User: The target is the bacterial UPF0235 protein A2359_04885: MRIYVRVTPRAGKNEVLKISEGEYKVKVTAPPERGRANEKVIELLACHFEVPKSLVKIIAGKTARVKIIDVG

The starting antibody Fv, with heavy (HC) and light (LC) chains each numbered sequentially: VH: QVQLQQSGAELVRPGASVTLSCKASGYTFTRLDIHWVKQTPVHGLEWIGTIFPGDGDTAYNQKFKGKAILTAGKSSSTAYMELRSLTSEDSAVYYCTGQLLDLIYWGQGTLVTVSA VL: DVVMTQTPLSLPVSLGDQASISCRSSQSLVDSDGYADLHWYLQKPGQSPNLLIYKVSDRASGVPDRFSGSGSGTDFTLKISRVEAEDLGVYFCSQLGFSPPTFGGGTKLEIK

Modelled complex:
Amino acid sequence: MRIYVRVTPRAGKNEVLKISEGEYKVKVTAPPERGRANEKVIELLACHFEVPKSLVKIIAGKTARVKIIDVG
Amino acid sequence: QVQLQQSGAELVRPGASVTLSCKASGYTFTRLDIHWVKQTPVHGLEWIGTIFPGDGDTAYNQKFKGKAILTAGKSSSTAYMELRSLTSEDSAVYYCTGQLLDLIYWGQGTLVTVSA
Amino acid sequence: DVVMTQTPLSLPVSLGDQASISCRSSQSLVDSDGYADLHWYLQKPGQSPNLLIYKVSDRASGVPDRFSGSGSGTDFTLKISRVEAEDLGVYFCSQLGFSPPTFGGGTKLEIK
């Protein structure tokens, strides 16, 4: 499935919040340095949807706060 | 279409401050990343910083920390950049850009001239 | 900072020629997924820059297919298959993957 994700880096805690159908907010403690915040986002979504990390892919907006992500 | 309309040219004195504006339309303002870019003949294009209006979060190029202050008005769909303690080195064209996923849209630019 | 070096600085052409512009980064722009946030812009005389190519090779909306981008690692190329008068101006590359985002110094495409 394809979801929109709003990412907040350098947050106080890691969490995944469903905002509406197909829209999520993901907070990560990781800094926004290249790849680190994105890696944690993938990790948290994989855990939340109970799928392997290899099935979670950022398909658009890798350098933007709002991303499109495929799960499964 | 994301469109960005910037405020008009500024002629200012050394030591003063100026605030530039960038009005966005054609997409949800709070879902854009707004970048500010300086253009001079000597240094070319330089990123100043970024604001995400959705939560007000900012990131700055270290070179411009203390020089530039980025803010946004959600209700007006307008991003702002204050330039402080102006010197002749701050004379430039300043652009705002809107980033939507992987796409980048440019405002028309604002000329700032710092003159005694 | 990641340094973006463009060559040539000036590229004189005749209309209808093929043009090729190089952008080289001081470190690899390719992430662990094989993506690079390397973009190309055209600044026509008296105008702001406009996005031409994003993510190395994807054309922005309305950009003619005579524009193509390629490359990987540290070496990237913008090609124009048949230069038209509206293609004249200054071309910039940029990277967004590293903080701060940085730009190349520009390549001026101009008539011989």

All structures and changes in binding here are predictions, not measurements.

The first trial is LC Y35->D, where the tyrosine only grazes target R34 and K62. Would it compromise the binder's hold?

Model: Unlikely; the hold is predicted to tighten. LC D35 forms a salt bridge with target K62, joining LC D31 and D33 around that lysine. Trading a marginal contact for a charge pair probably explains the gain, and this becomes the best design so far.

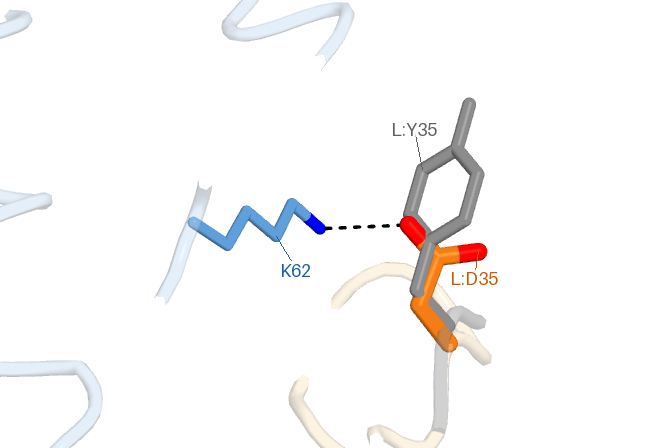
LC Y35->D beside target K62, with the old side chain gray, the new one orange and the target blue. Only one of the repeated predictions is pictured each time, with dashes for its possible hydrogen bonds; some don't hold up in repeat predictions, and the text doesn't count them.

User: Could HC R31->I + HC F52->E + LC A36->V boost binding? HC R31 lies against target Y4 and pairs with target E23, HC F52 rests on target R65, and LC A36 has no steady contact.

Model: No, predicted binding falls sharply. The complex cannot be modelled with confidence, so there are no new contacts to interpret. Losing a salt bridge and an aromatic contact together may be too much.

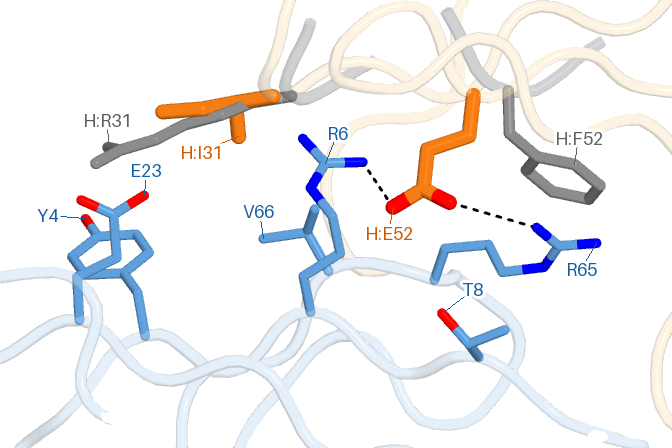
HC R31->I + HC F52->E near target Y4, E23 and R65.

User: Would HC T30->Y + HC D102->N be a step backward? The backbone of HC T30 hydrogen-bonds to target R6, while HC D102 touches target A60 and bonds to the target G61 backbone.

Model: Yes, predicted binding worsens. Both hydrogen bonds survive and LC D37 gains one to target T63, but HC N102 loses the A60 contact. That loss, the missing charge or the bulky tyrosine could be responsible.

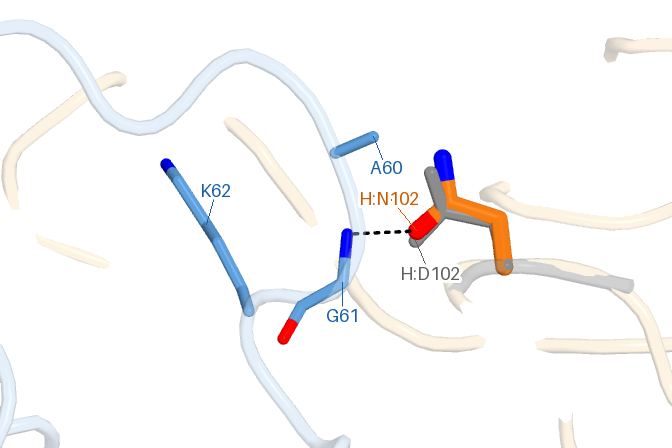
HC D102->N beside target A60, G61 and K62.

User: How does HC R31->W + LC D37->Q stack up against the best design so far? HC R31 contacts target Y4 and E23, and LC D37 lies against target T63.

Model: Ahead of it in the predictions, so both substitutions are kept. HC W31 gives up the E23 salt bridge but covers target Y4 and V66, while LC Q37 still touches T63. A broad ring plausibly suits that hydrophobic patch, though either substitution could contribute.

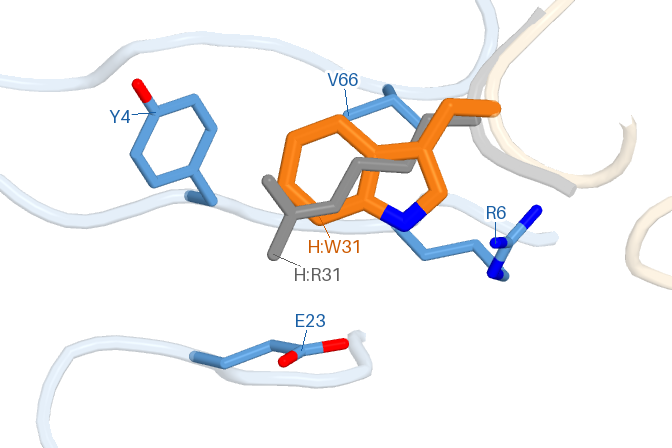
HC R31->W among target Y4, R6, E23 and V66.

User: Does HC W31->Y + LC D35->Y + LC Q37->D retain, exceed or fall short of that binding? The current residues contact target Y4 and V66, K62, and T63, respectively.

Model: It is predicted to fall short. HC Y31 reaches Y4 but not V66, and LC Y35 leans on K62 without a salt bridge. LC D37 adds a hydrogen bond to T63, apparently too little to compensate.

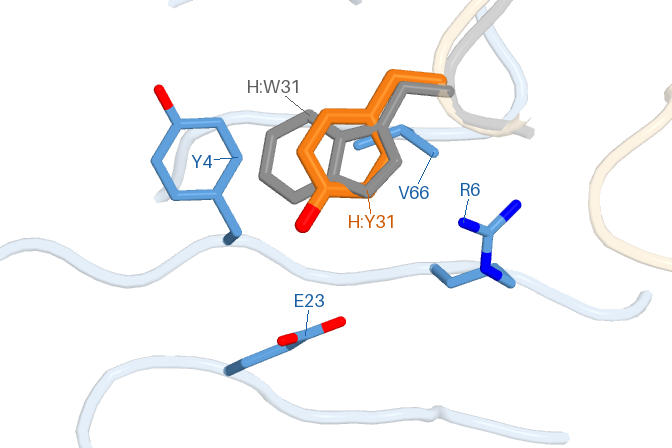
HC W31->Y near target Y4 and V66.

User: HC F52 rests on target R65, and HC D55 forms a salt bridge with it. Would HC F52->I + HC D55->P compromise the hold?

Model: Yes, the modelled hold weakens greatly. Both new residues still touch R65, but offer neither an aromatic face nor a negative charge, which arginine tends to favor. Proline may also distort the loop.

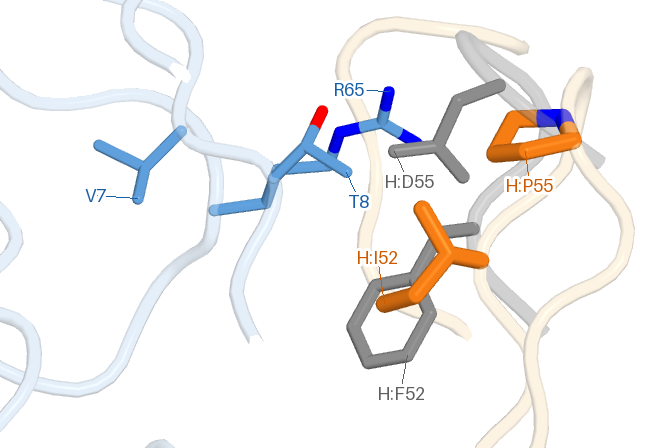
HC F52->I + HC D55->P near target V7, T8 and R65.

User: Could HC D33->E + HC L101->D boost binding? HC D33 touches target A64 and R65 and bonds to the R65 backbone; HC L101 nestles against target A60, G61, K67 and I68.

Model: No, computed binding drops steeply, and no reliable docking emerges. A charge on that largely nonpolar patch is probably costly, and the longer glutamate may fit poorly too.

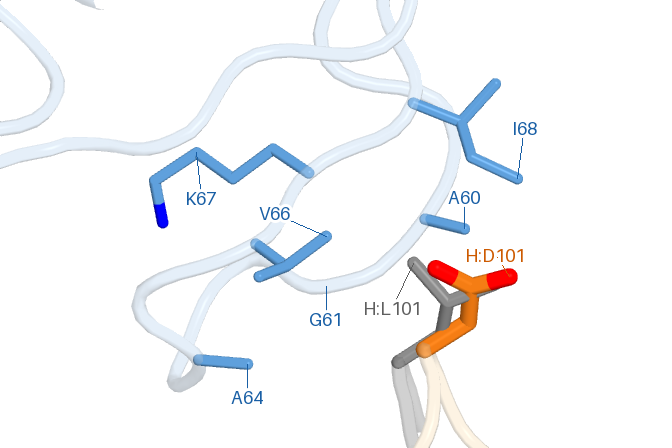
HC L101->D near target A60, G61, K67 and I68.

User: LC G97 has no steady target contact. Would LC G97->S be a step backward?

Model: No, the prediction is more like standing still. Serine makes no lasting contact either, which probably explains why. Glycine stays.

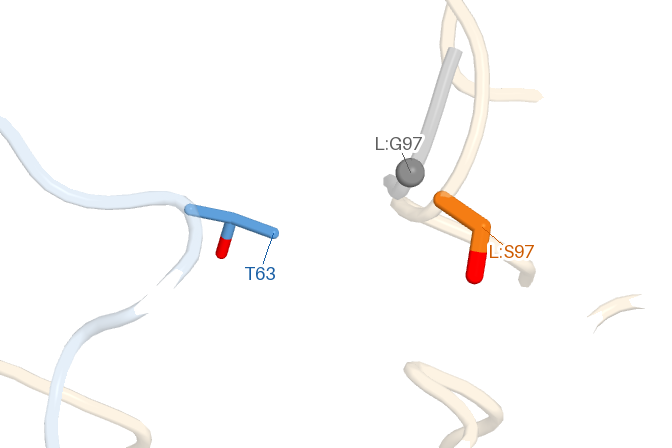
LC G97->S near target T63.

User: How does HC G54->Y + HC L101->I + LC L96->N stack up? HC G54 skims target R6, HC L101 sits on target A60, G61, K67 and I68, and LC L96 touches target T63.

Model: It is predicted to come out ahead and becomes the best design so far. HC Y54 lies against R6 and hydrogen-bonds to target K25. HC I101 exchanges K67 for target Y4. LC N96 adds a hydrogen bond to T63 and, through its backbone, another to target R34.

Together these seem to outweigh losing the HC D55 salt bridge to target R65 and the HC D33 contact with target A64, though no single substitution can take the credit.

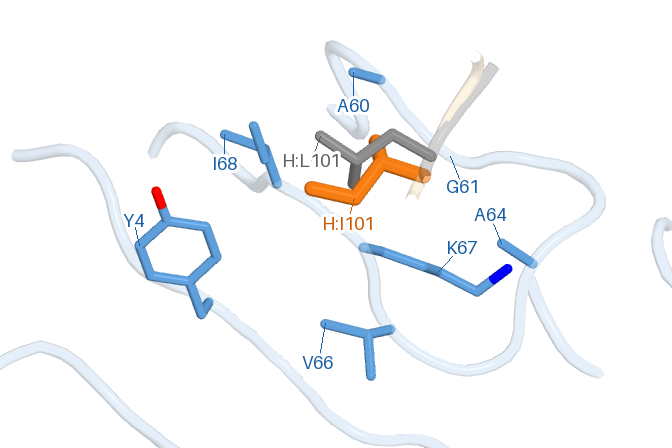
HC L101->I among target Y4, A60, G61, K67 and I68.

User: Does HC F52->D + HC Y54->Q retain, exceed or fall short of that binding? HC F52 rests on target R65, and HC Y54 engages target R6 and K25.

Model: It falls far short in the predictions. HC D52 and D33 both gain salt bridges to R65, but HC Q54 loses the K25 bond and hardly reaches R6, and HC I101 shifts from target Y4 to V66. Extra charge pairing apparently cannot replace the aromatic rings.

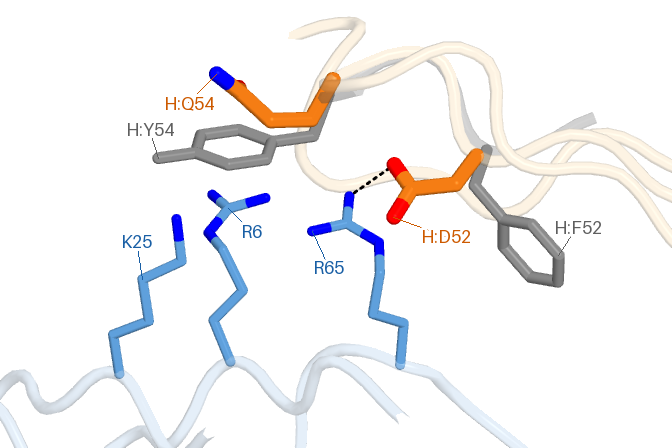
HC F52->D + HC Y54->Q near target R6, K25 and R65.

User: LC D35 pairs with target K62. Would LC D35->E compromise the hold?

Model: Unlikely; the predicted hold stays about the same. Glutamate keeps the salt bridge, suggesting that charge matters more than length here. Aspartate stays.

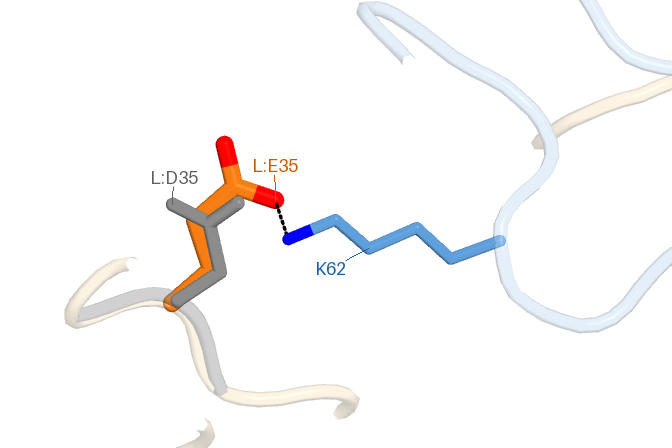
LC D35->E beside target K62.

User: Could HC Y54->H + HC I101->G boost binding? The tyrosine contacts target R6 and K25, and the isoleucine target Y4, A60, G61 and I68.

Model: No, a large loss is predicted. HC H54 bonds to the target V7 backbone instead, and HC G101 only brushes the surface. Glycine probably leaves the hydrophobic patch unfilled, compounding the loss of the tyrosine's contacts.

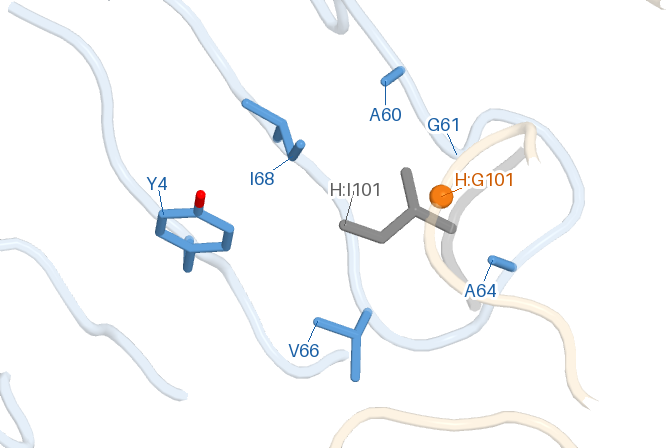
HC I101->G near target Y4, A60, G61 and I68.

User: Would HC W31->F + HC D102->S + LC G97->L be a step backward? HC W31 covers target Y4 and V66, HC D102 contacts target A60 and G61, and the LC G97 backbone now bonds to target R34.

Model: Yes, predicted binding is much worse. HC F31 touches target R6 and V66, and both it and HC I101 lose Y4. HC S102 keeps the G61 bond but not the A60 contact, and LC L97 loses the R34 bond. Uncovering Y4 is one plausible cause among several.

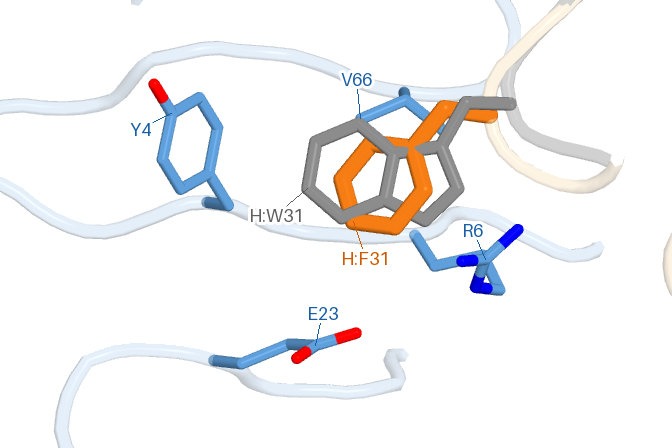
HC W31->F among target Y4, R6 and V66.

User: LC D33 forms a salt bridge with target K62. How does LC D33->E stack up?

Model: Roughly level in the predictions, so it is not adopted. The bridge persists, probably because the flexible lysine can meet either acid.

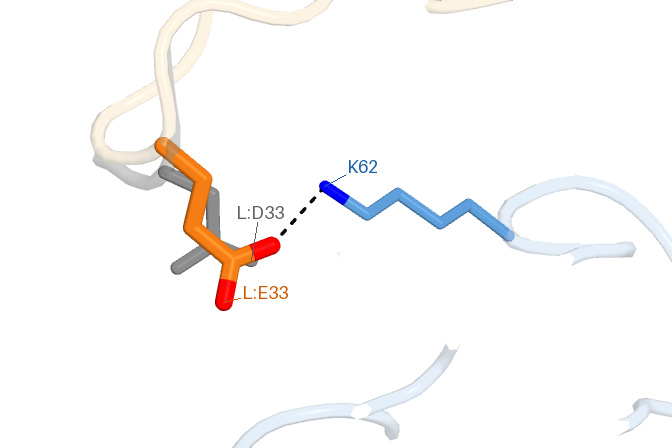
LC D33->E beside target K62.

User: Does HC T30->I + HC D33->E retain, exceed or fall short of the best design so far? The HC T30 backbone bonds to target R6, and HC D33 lies against target R65 and bonds to its backbone.

Model: It is predicted to fall short. Both hydrogen bonds remain, while HC E33 rests on target A64 instead of R65. The extra length may be awkward, but these contacts do not clearly explain the decline.

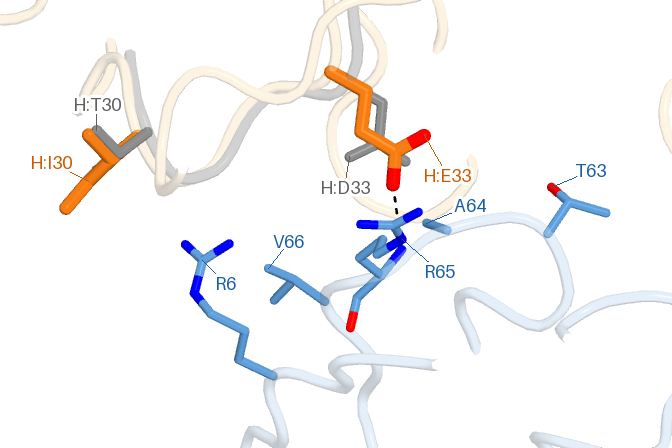
HC T30->I + HC D33->E near target R6, A64 and R65.

User: Would LC D33->E + LC G97->R compromise the hold? The aspartate pairs with target K62, and the glycine backbone bonds to target R34.

Model: Unlikely; the computed hold is about unchanged, and neither is kept. LC E33 preserves the salt bridge, while LC R97 makes no steady contact. Since the glutamate alone is neutral, the bond from LC 97 to R34 looks dispensable.

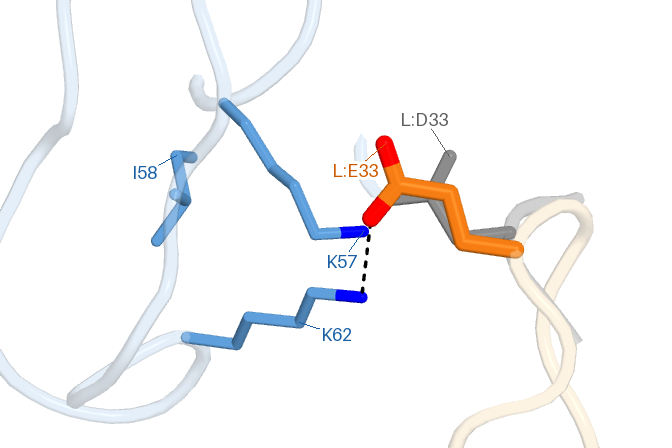
LC D33->E near target K57, I58 and K62.

User: Could HC W31->Y + HC Y54->G + HC I101->L boost binding? The current residues contact target Y4 and V66; R6 and K25; and Y4, A60, G61 and I68, respectively.

Model: No, predicted binding declines. HC Y31 keeps Y4 and V66 and adds a hydrogen bond to target E23, and HC D55 again pairs with target R65. However, HC G54 gives up the tyrosine's contacts, HC L101 trades Y4 for target K67, and HC D33 stops resting on R65. These losses probably outweigh the gains.

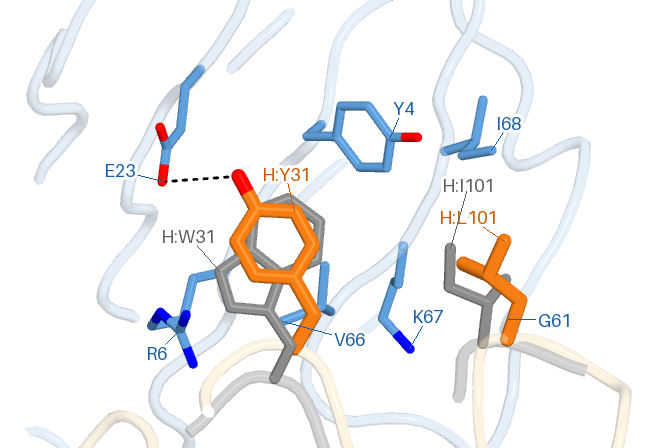
HC W31->Y + HC I101->L near target Y4, E23, V66, K67 and I68.

User: Which design is best overall, and what does this target want?

Model: The best carries HC R31->W + HC G54->Y + HC L101->I + LC Y35->D + LC D37->Q + LC L96->N. It is predicted to bind far better than the start, with a confidently modelled interface.

Its sequence is: VH: QVQLQQSGAELVRPGASVTLSCKASGYTFTWLDIHWVKQTPVHGLEWIGTIFPYDGDTAYNQKFKGKAILTAGKSSSTAYMELRSLTSEDSAVYYCTGQLIDLIYWGQGTLVTVSA VL: DVVMTQTPLSLPVSLGDQASISCRSSQSLVDSDGDAQLHWYLQKPGQSPNLLIYKVSDRASGVPDRFSGSGSGTDFTLKISRVEAEDLGVYFCSQNGFSPPTFGGGTKLEIK

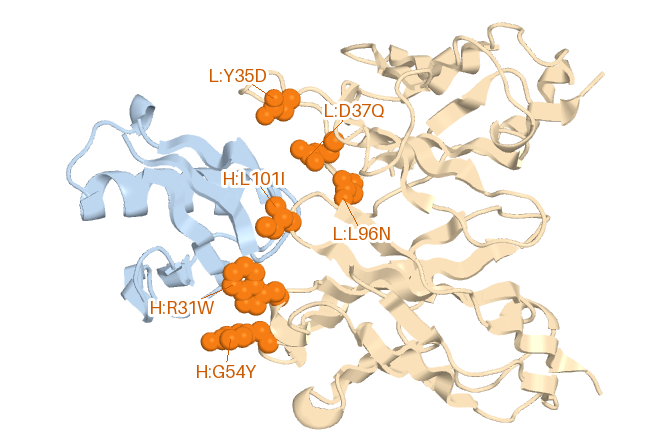
The final complex, with the target pale blue, the binder pale orange and side chains that differ from the start as orange spheres.

The predictions favor hydrophobic cover over target Y4, V66, A60 and I68, supplied by HC W31 and I101. They favor aromatic rings against the target's arginines: HC Y54 on R6, also bonding to K25, and HC F52 on R65, with HC D57 providing a salt bridge.

Target K62 suits acids at LC 31, 33 and 35, with glutamate tolerated at 33 or 35. Target T63 takes polar partners in HC Q99, LC Q37 and LC N96, while HC D33 and D102 bond to the target backbone at R65 and G61.

The predictions disfavor designs that put a charge or glycine at HC 101, remove the ring at HC 52, or replace HC W31, Y54, D33, D102 or T30. Those substitutions all come in combinations, so their individual costs remain uncertain.